Minibinder edits against alpha-soluble NSF attachment protein

Target, alpha-soluble NSF attachment protein: MGRFTIAAKHHISIAEIFETELVDIEKAIAHYEQAADYYKGEESTSSANKCLLKVATYVAQLEQYQKAIEIYEQVGTNVMDSTLLKYSAKDYFFKAALCHFCVDMLNAKVSPN

Starting binder: SPEDRERIRAKLSSIQEKAERIVDRYAGSPEEREAVIRQVRRFLRRLERARTFEEFERLAASPSARRAIRNLIVGRPPER

All structures and binding outcomes here were predicted from modelled complexes, and none was measured.

1. The first trial made the edits p.Lys18Tyr/p.Tyr26His in binder helix 1. Lys18 had touched target Phe101 and formed a salt bridge with Asp104, while binder Tyr26 had rested against target Phe93, Phe94 and Ala97. The variant ranked far lower than the starting design and was dropped. It could not be placed reliably on the target. Losing the salt bridge or weakening the aromatic packing may have contributed, but the edits were not separated.

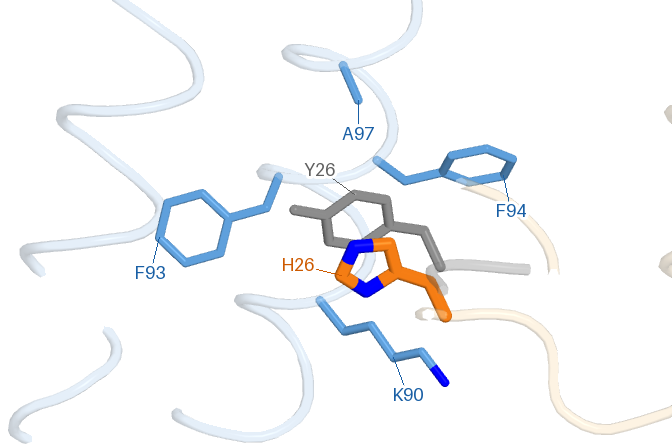
The p.Tyr26His edit, laid onto the earlier pose, with the old side chain gray, the new one orange and target Lys90, Phe93, Phe94 and Ala97 blue. Only one of the repeated predictions is pictured each time, with dashes for its possible hydrogen bonds; the text follows the consensus of the predictions, so the two can differ.

2. The edit p.Lys11Phe replaced a helix 1 lysine that only grazed target Val110. Predicted affinity fell sharply, and the starting design was retained. The modelled complex was too uncertain to show new contacts, and the marginal old one did not explain so large a loss.

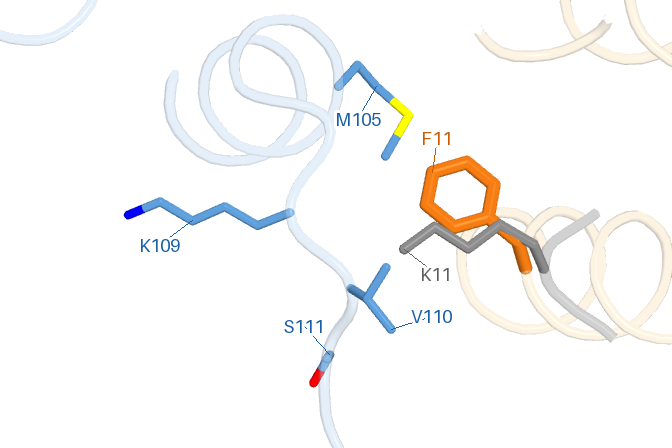
The p.Lys11Phe edit, laid onto the earlier pose, near target Met105, Lys109, Val110 and Ser111.

3. Next came p.Ile15Met/p.Phe53Trp/p.Glu79Pro. Ile15 in helix 1 had touched target Phe101 and Met105; binder Phe53 in helix 3 and Glu79 in the tail had no lasting contacts. The variant scored above the start and became the best design so far. Met15 kept both partners and added target Asp104, Trp53 brushed target Ala108, and Pro79 stayed free. The longer, flexible methionine may have fitted this surface better, though no edit could be credited alone.

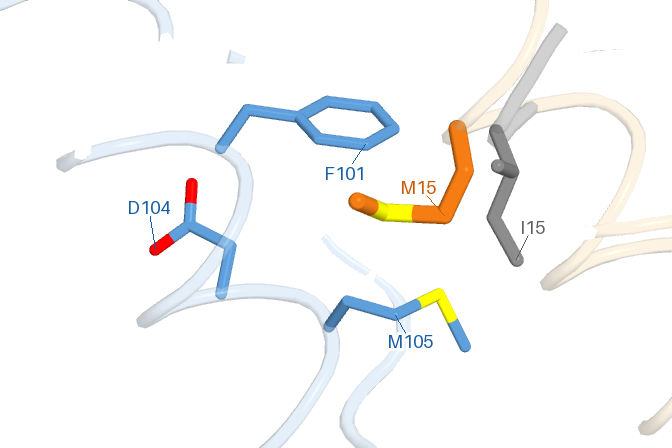
The p.Ile15Met edit beside target Phe101, Asp104 and Met105.

4. In helix 4, p.Ile73Val shortened a residue that contacted target Tyr65, Leu98, Cys99 and Cys102 and made a backbone hydrogen bond to Lys95. The design was predicted to bind more tightly, and the edit was carried forward. Val73 kept the hydrogen bond but packed against only target Leu98 and Cys99. A gain despite less contact suggested a cramped site suited to a smaller hydrophobic side chain.

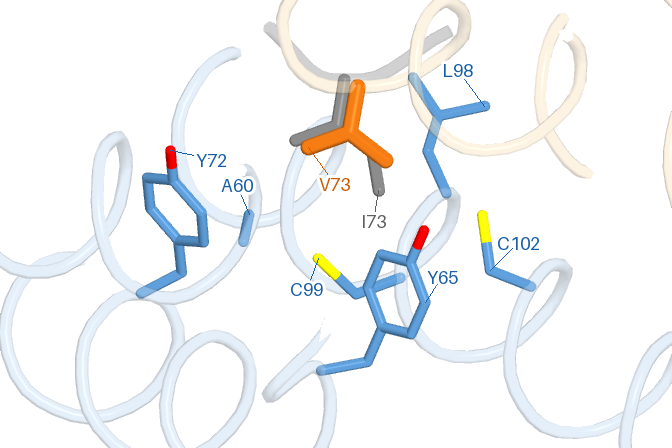
The p.Ile73Val edit among target Ala60, Tyr65, Leu98, Cys99 and Cys102.

5. The pair p.Arg9Glu/p.Val74Leu changed a helix 1 arginine without a regular target partner and a helix 4 valine touching target Ala60. It ranked about level with the best design so far and was not kept. Glu9 remained off the interface, and Leu74 met target Thr57 and Gln61 instead, apparently an even exchange.

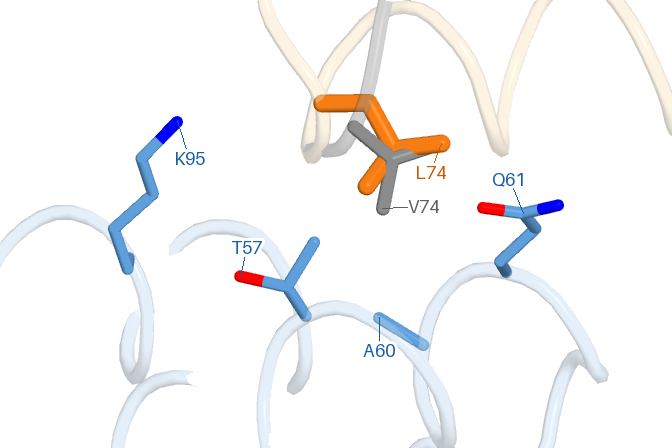
The p.Val74Leu edit near target Thr57, Ala60, Gln61 and Lys95.

6. In p.Ala61Arg/p.Ile69Leu, the helix 3 alanine had made no persistent contact, while the helix 4 isoleucine had lain against target Phe101, Cys102 and Met105. Predicted affinity rose, and both edits were adopted. Arg61 hydrogen-bonded to the backbone of target Leu106, which Leu69 also added to its partners. Elsewhere, binder Lys11 and Arg70 gained packing against target Met105 and Glu63 respectively, and binder Val74 shifted from target Ala60 to Thr57. Engaging target Leu106 plausibly helped, through arginine's reach, leucine's different branching or both.

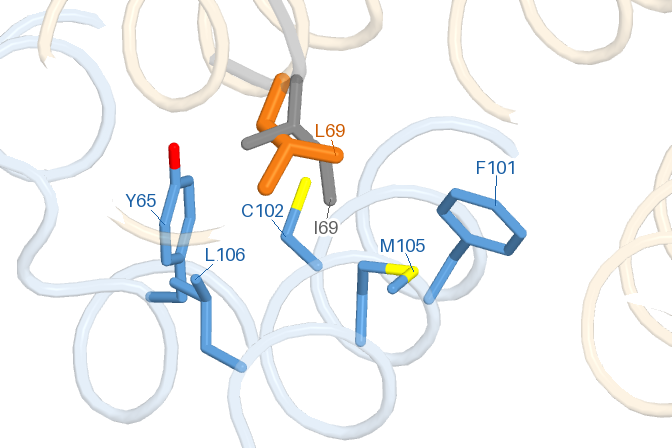
The p.Ile69Leu edit with target Tyr65, Phe101, Cys102, Met105 and Leu106.

7. The edit p.Pro79Phe put an aromatic ring at a tail position that lay clear of the target. Predicted binding was essentially unchanged, so proline stayed. Phe79 found no partner either, which probably left its hydrophobic surface with nothing to contribute.

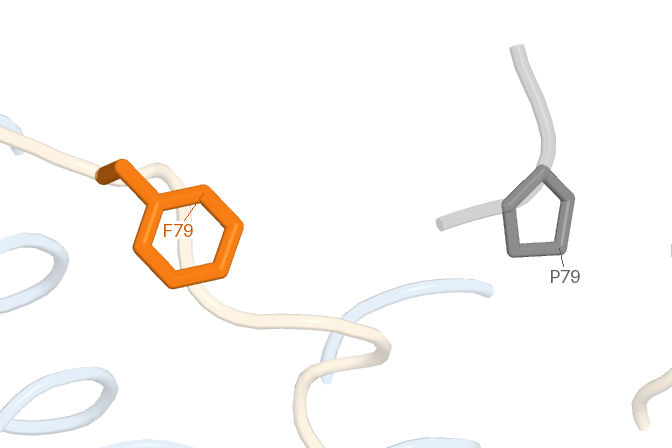
The p.Pro79Phe edit, with the old binder laid onto the new pose and no target residue near enough to draw.

8. This trial combined p.Tyr26Ile/p.Glu32Thr/p.Leu69Asn. Tyr26 had covered target Phe93, Phe94 and Ala97; binder Glu32 in helix 2 had touched target Phe94; and binder Leu69 had spanned target Phe101, Cys102, Met105 and Leu106. The variant scored far below the best design so far and was discarded. Ile26 and Thr32 touched only target Phe94, and Asn69 only target Cys102. Binder Lys11, Lys18 and Ile22 also lost contacts. Removing a ring and putting a polar amide into a hydrophobic patch were both plausible causes.

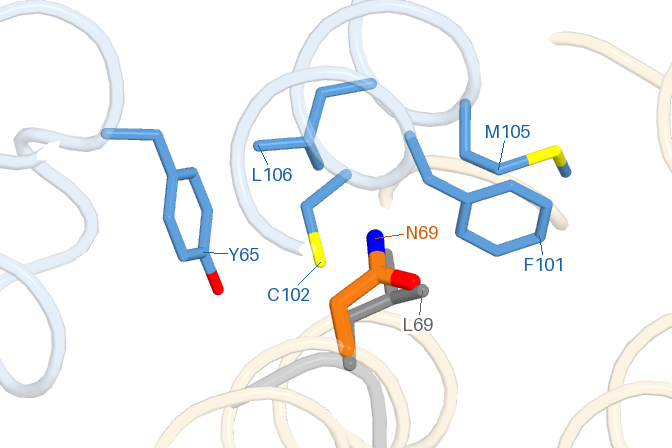
The p.Leu69Asn edit facing target Tyr65, Phe101, Cys102, Met105 and Leu106.

9. With p.Lys18Ser, serine replaced a lysine that touched target Phe101, formed a salt bridge with Asp104 and hydrogen-bonded to the Asn113 backbone. Predicted affinity held about steady, and the edit was not taken up. Ser18 made only glancing contact with target Phe101. The lysine's polar bonds therefore seemed dispensable, pointing to the incoming Tyr18 or His26 as the problem in trial 1.

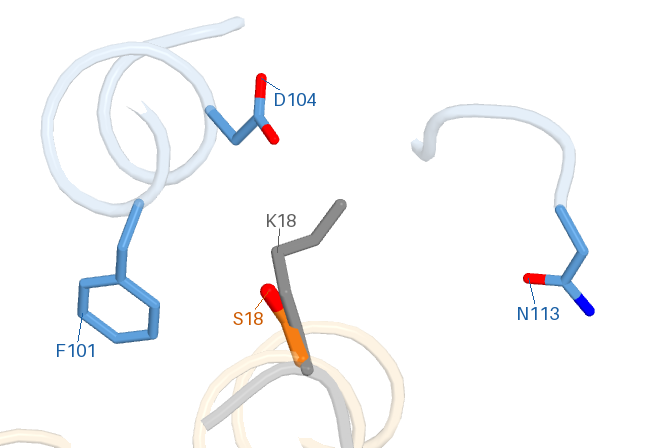
The p.Lys18Ser edit beside target Phe101, Asp104 and Asn113.

10. The edits p.Glu32His/p.Pro79Glu changed the glutamate lying against target Phe94 and restored the original residue in the free tail. The variant ranked about the same as the best design so far, which was retained. His32 still met target Phe94, and Glu79 stayed unengaged, suggesting that the contact at binder position 32 did not need a negative charge.

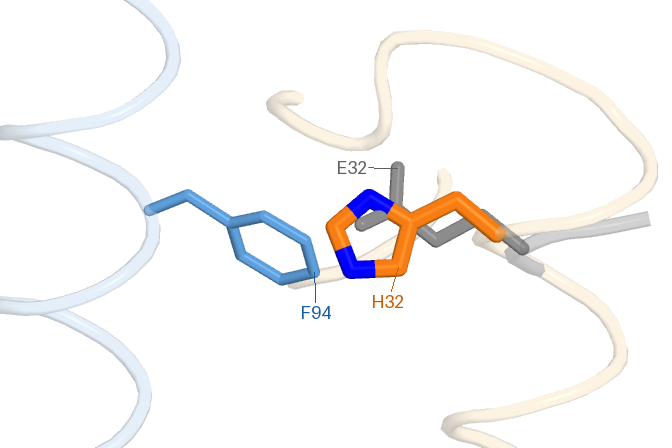
The p.Glu32His edit next to target Phe94.

11. Both edits in p.Arg76Leu/p.Pro79Lys fell in the tail, where Arg76 had skimmed target Lys95 and Pro79 had no partner. They made no appreciable difference to predicted binding and were left out. Neither new residue contacted the target consistently, so these positions probably contributed little.

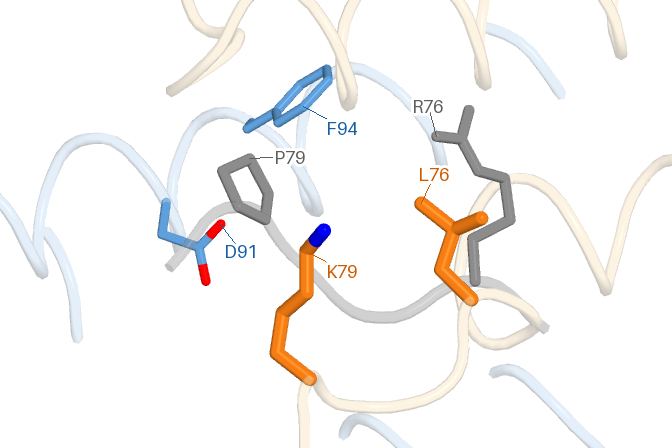
The p.Arg76Leu/p.Pro79Lys edits with target Asp91 and Phe94.

12. The edit p.Val74Thr swapped a methyl group for a hydroxyl in a side chain touching target Thr57 and Gln61. It scored on a par with the best design so far, and valine stayed. Thr74 kept only target Gln61, while binder Leu72 picked up target Leu98. This fairly polar spot apparently accepted either chemistry.

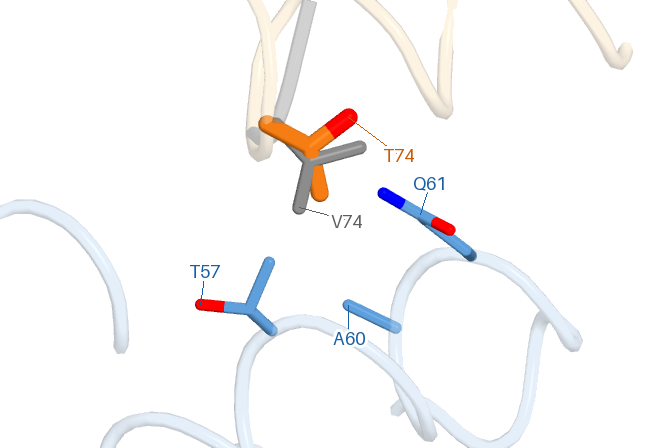
The p.Val74Thr edit near target Thr57, Ala60 and Gln61.

13. Now made alone, p.Val74Leu enlarged the same valine beside target Thr57 and Gln61. Predicted affinity again stayed level, and the edit was set aside. Leu74 kept both partners and added target Ala60; binder Leu72 gained target Leu98, but binder Ile22 lost target Phe101. As in trial 5, extra bulk here seemed to bring no net benefit.

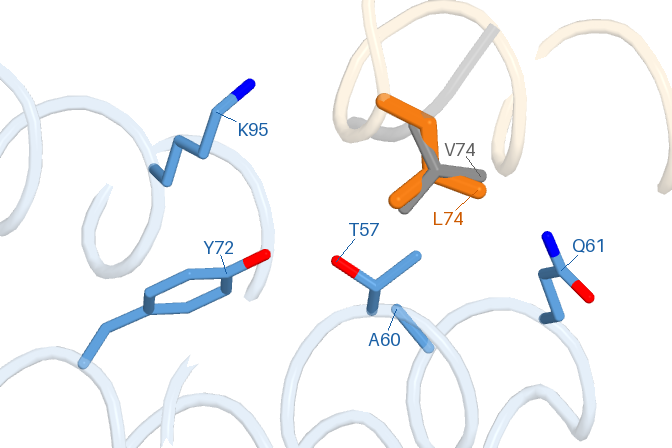
The p.Val74Leu edit among target Thr57, Ala60, Gln61, Tyr72 and Lys95.

14. The pair p.Leu69Phe/p.Val73Tyr introduced two rings into helix 4. Leu69 had contacted target Phe101, Cys102, Met105 and Leu106, and binder Val73 had met target Leu98, Cys99 and Lys95. The variant was predicted to bind far more weakly and was rejected. Phe69 lost target Phe101, while Tyr73 spread onto target Ala60, Tyr65 and Cys102 but lost the backbone hydrogen bond to Lys95. Binder Arg70 gave up its salt bridge to target Glu63, and binder Val74 left target Thr57. One or both rings were probably too bulky for the helix to seat as before.

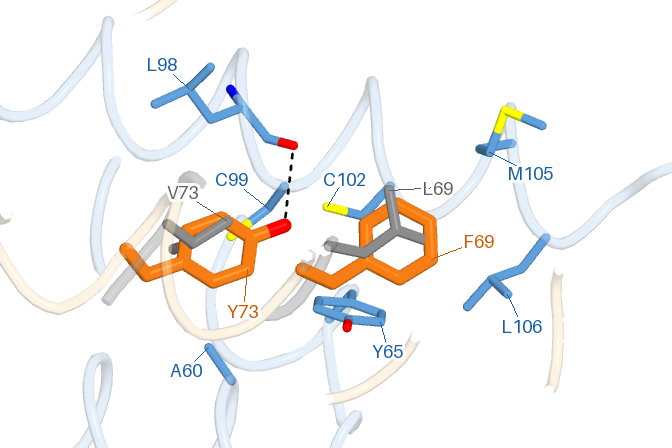
The p.Leu69Phe/p.Val73Tyr edits with target Ala60, Tyr65, Leu98, Cys99, Cys102, Met105 and Leu106.

15. In p.Ile22Lys/p.Arg70Thr, the helix 1 isoleucine had sat against target Phe94, Ala97, Leu98 and Phe101. The helix 4 arginine had touched target Gln61, with a salt bridge to Glu63 and a backbone hydrogen bond to Tyr65. Together the edits were predicted to diminish binding, and neither was kept. Lys22 retained only target Ala97 and Phe101, and binder Thr70 only touched target Tyr65. Binder Lys18 also lost packing, although binder Leu47 reached target Met105. A charge among hydrophobic residues, the missing salt bridge or both could have been responsible.

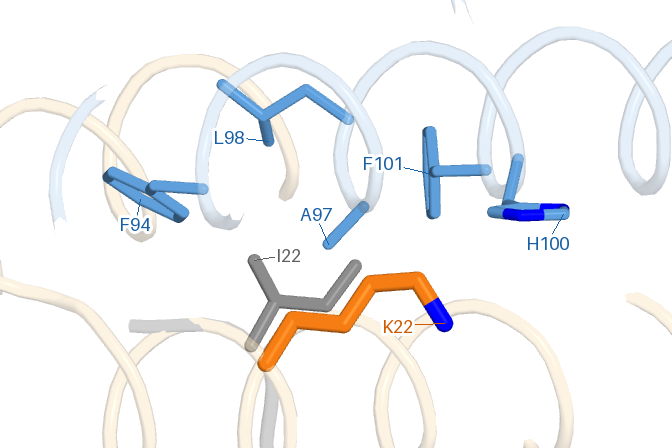
The p.Ile22Lys edit facing target Phe94, Ala97, Leu98, His100 and Phe101.

16. The edits p.Lys18Gln/p.Pro79Glu replaced the lysine contacting target Phe101, Asp104 and Asn113, along with the free tail proline. The variant ranked about even with the best design so far and did not replace it. Gln18 touched target Phe101 and hydrogen-bonded to Asp104, binder Glu79 remained free, and binder Ile22 lost target Phe101. As with serine, a charge at position 18 appeared unnecessary.

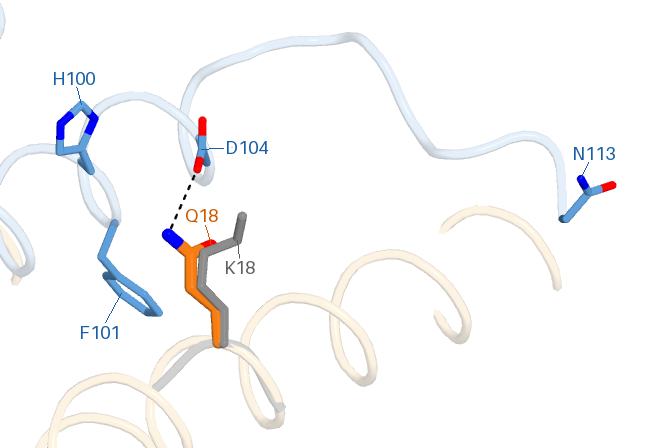
The p.Lys18Gln edit beside target His100, Phe101, Asp104 and Asn113.

The overall best design came from trial 6 and carried p.Ile15Met/p.Phe53Trp/p.Ala61Arg/p.Ile69Leu/p.Ile73Val/p.Glu79Pro. It ranked far higher than the start, and its interface was modelled with confidence.

Final binder: SPEDRERIRAKLSSMQEKAERIVDRYAGSPEEREAVIRQVRRFLRRLERARTWEEFERLARSPSARRALRNLVVGRPPPR

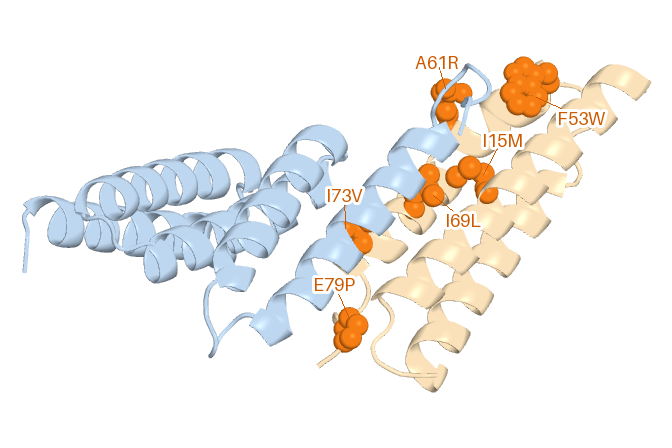
The whole final complex, with the target pale blue, the binder pale orange and side chains that differ from the start as orange spheres.

The predictions favored a binder whose helices 1 and 4 covered the target's largely hydrophobic face from Phe93 to Leu106. On binder helix 4, that meant modest aliphatic side chains: leucine at 69 and valine at 73, the latter being the only gain traced to a single edit. On helix 1, they favored methionine at 15, a hydrophobic residue at 22 and tyrosine at 26. Around this core, binder Arg66 and Arg70 paired with target Glu63, and binder Arg61 reached the backbone of target Leu106. Support for binder positions 15, 22, 26, 61, 69 and 70 came only from combined edits, and position 66 was never varied.

Binder positions 9, 32, 74, 76 and 79 tolerated substitutions without predicted gain, and position 18 accepted serine or glutamine. The predictions favored avoiding phenylalanine at 11 and, on the evidence of combined edits, rings at 18, 69 or 73, polar or charged residues at 22 or 69, and the loss of binder Tyr26 or Arg70.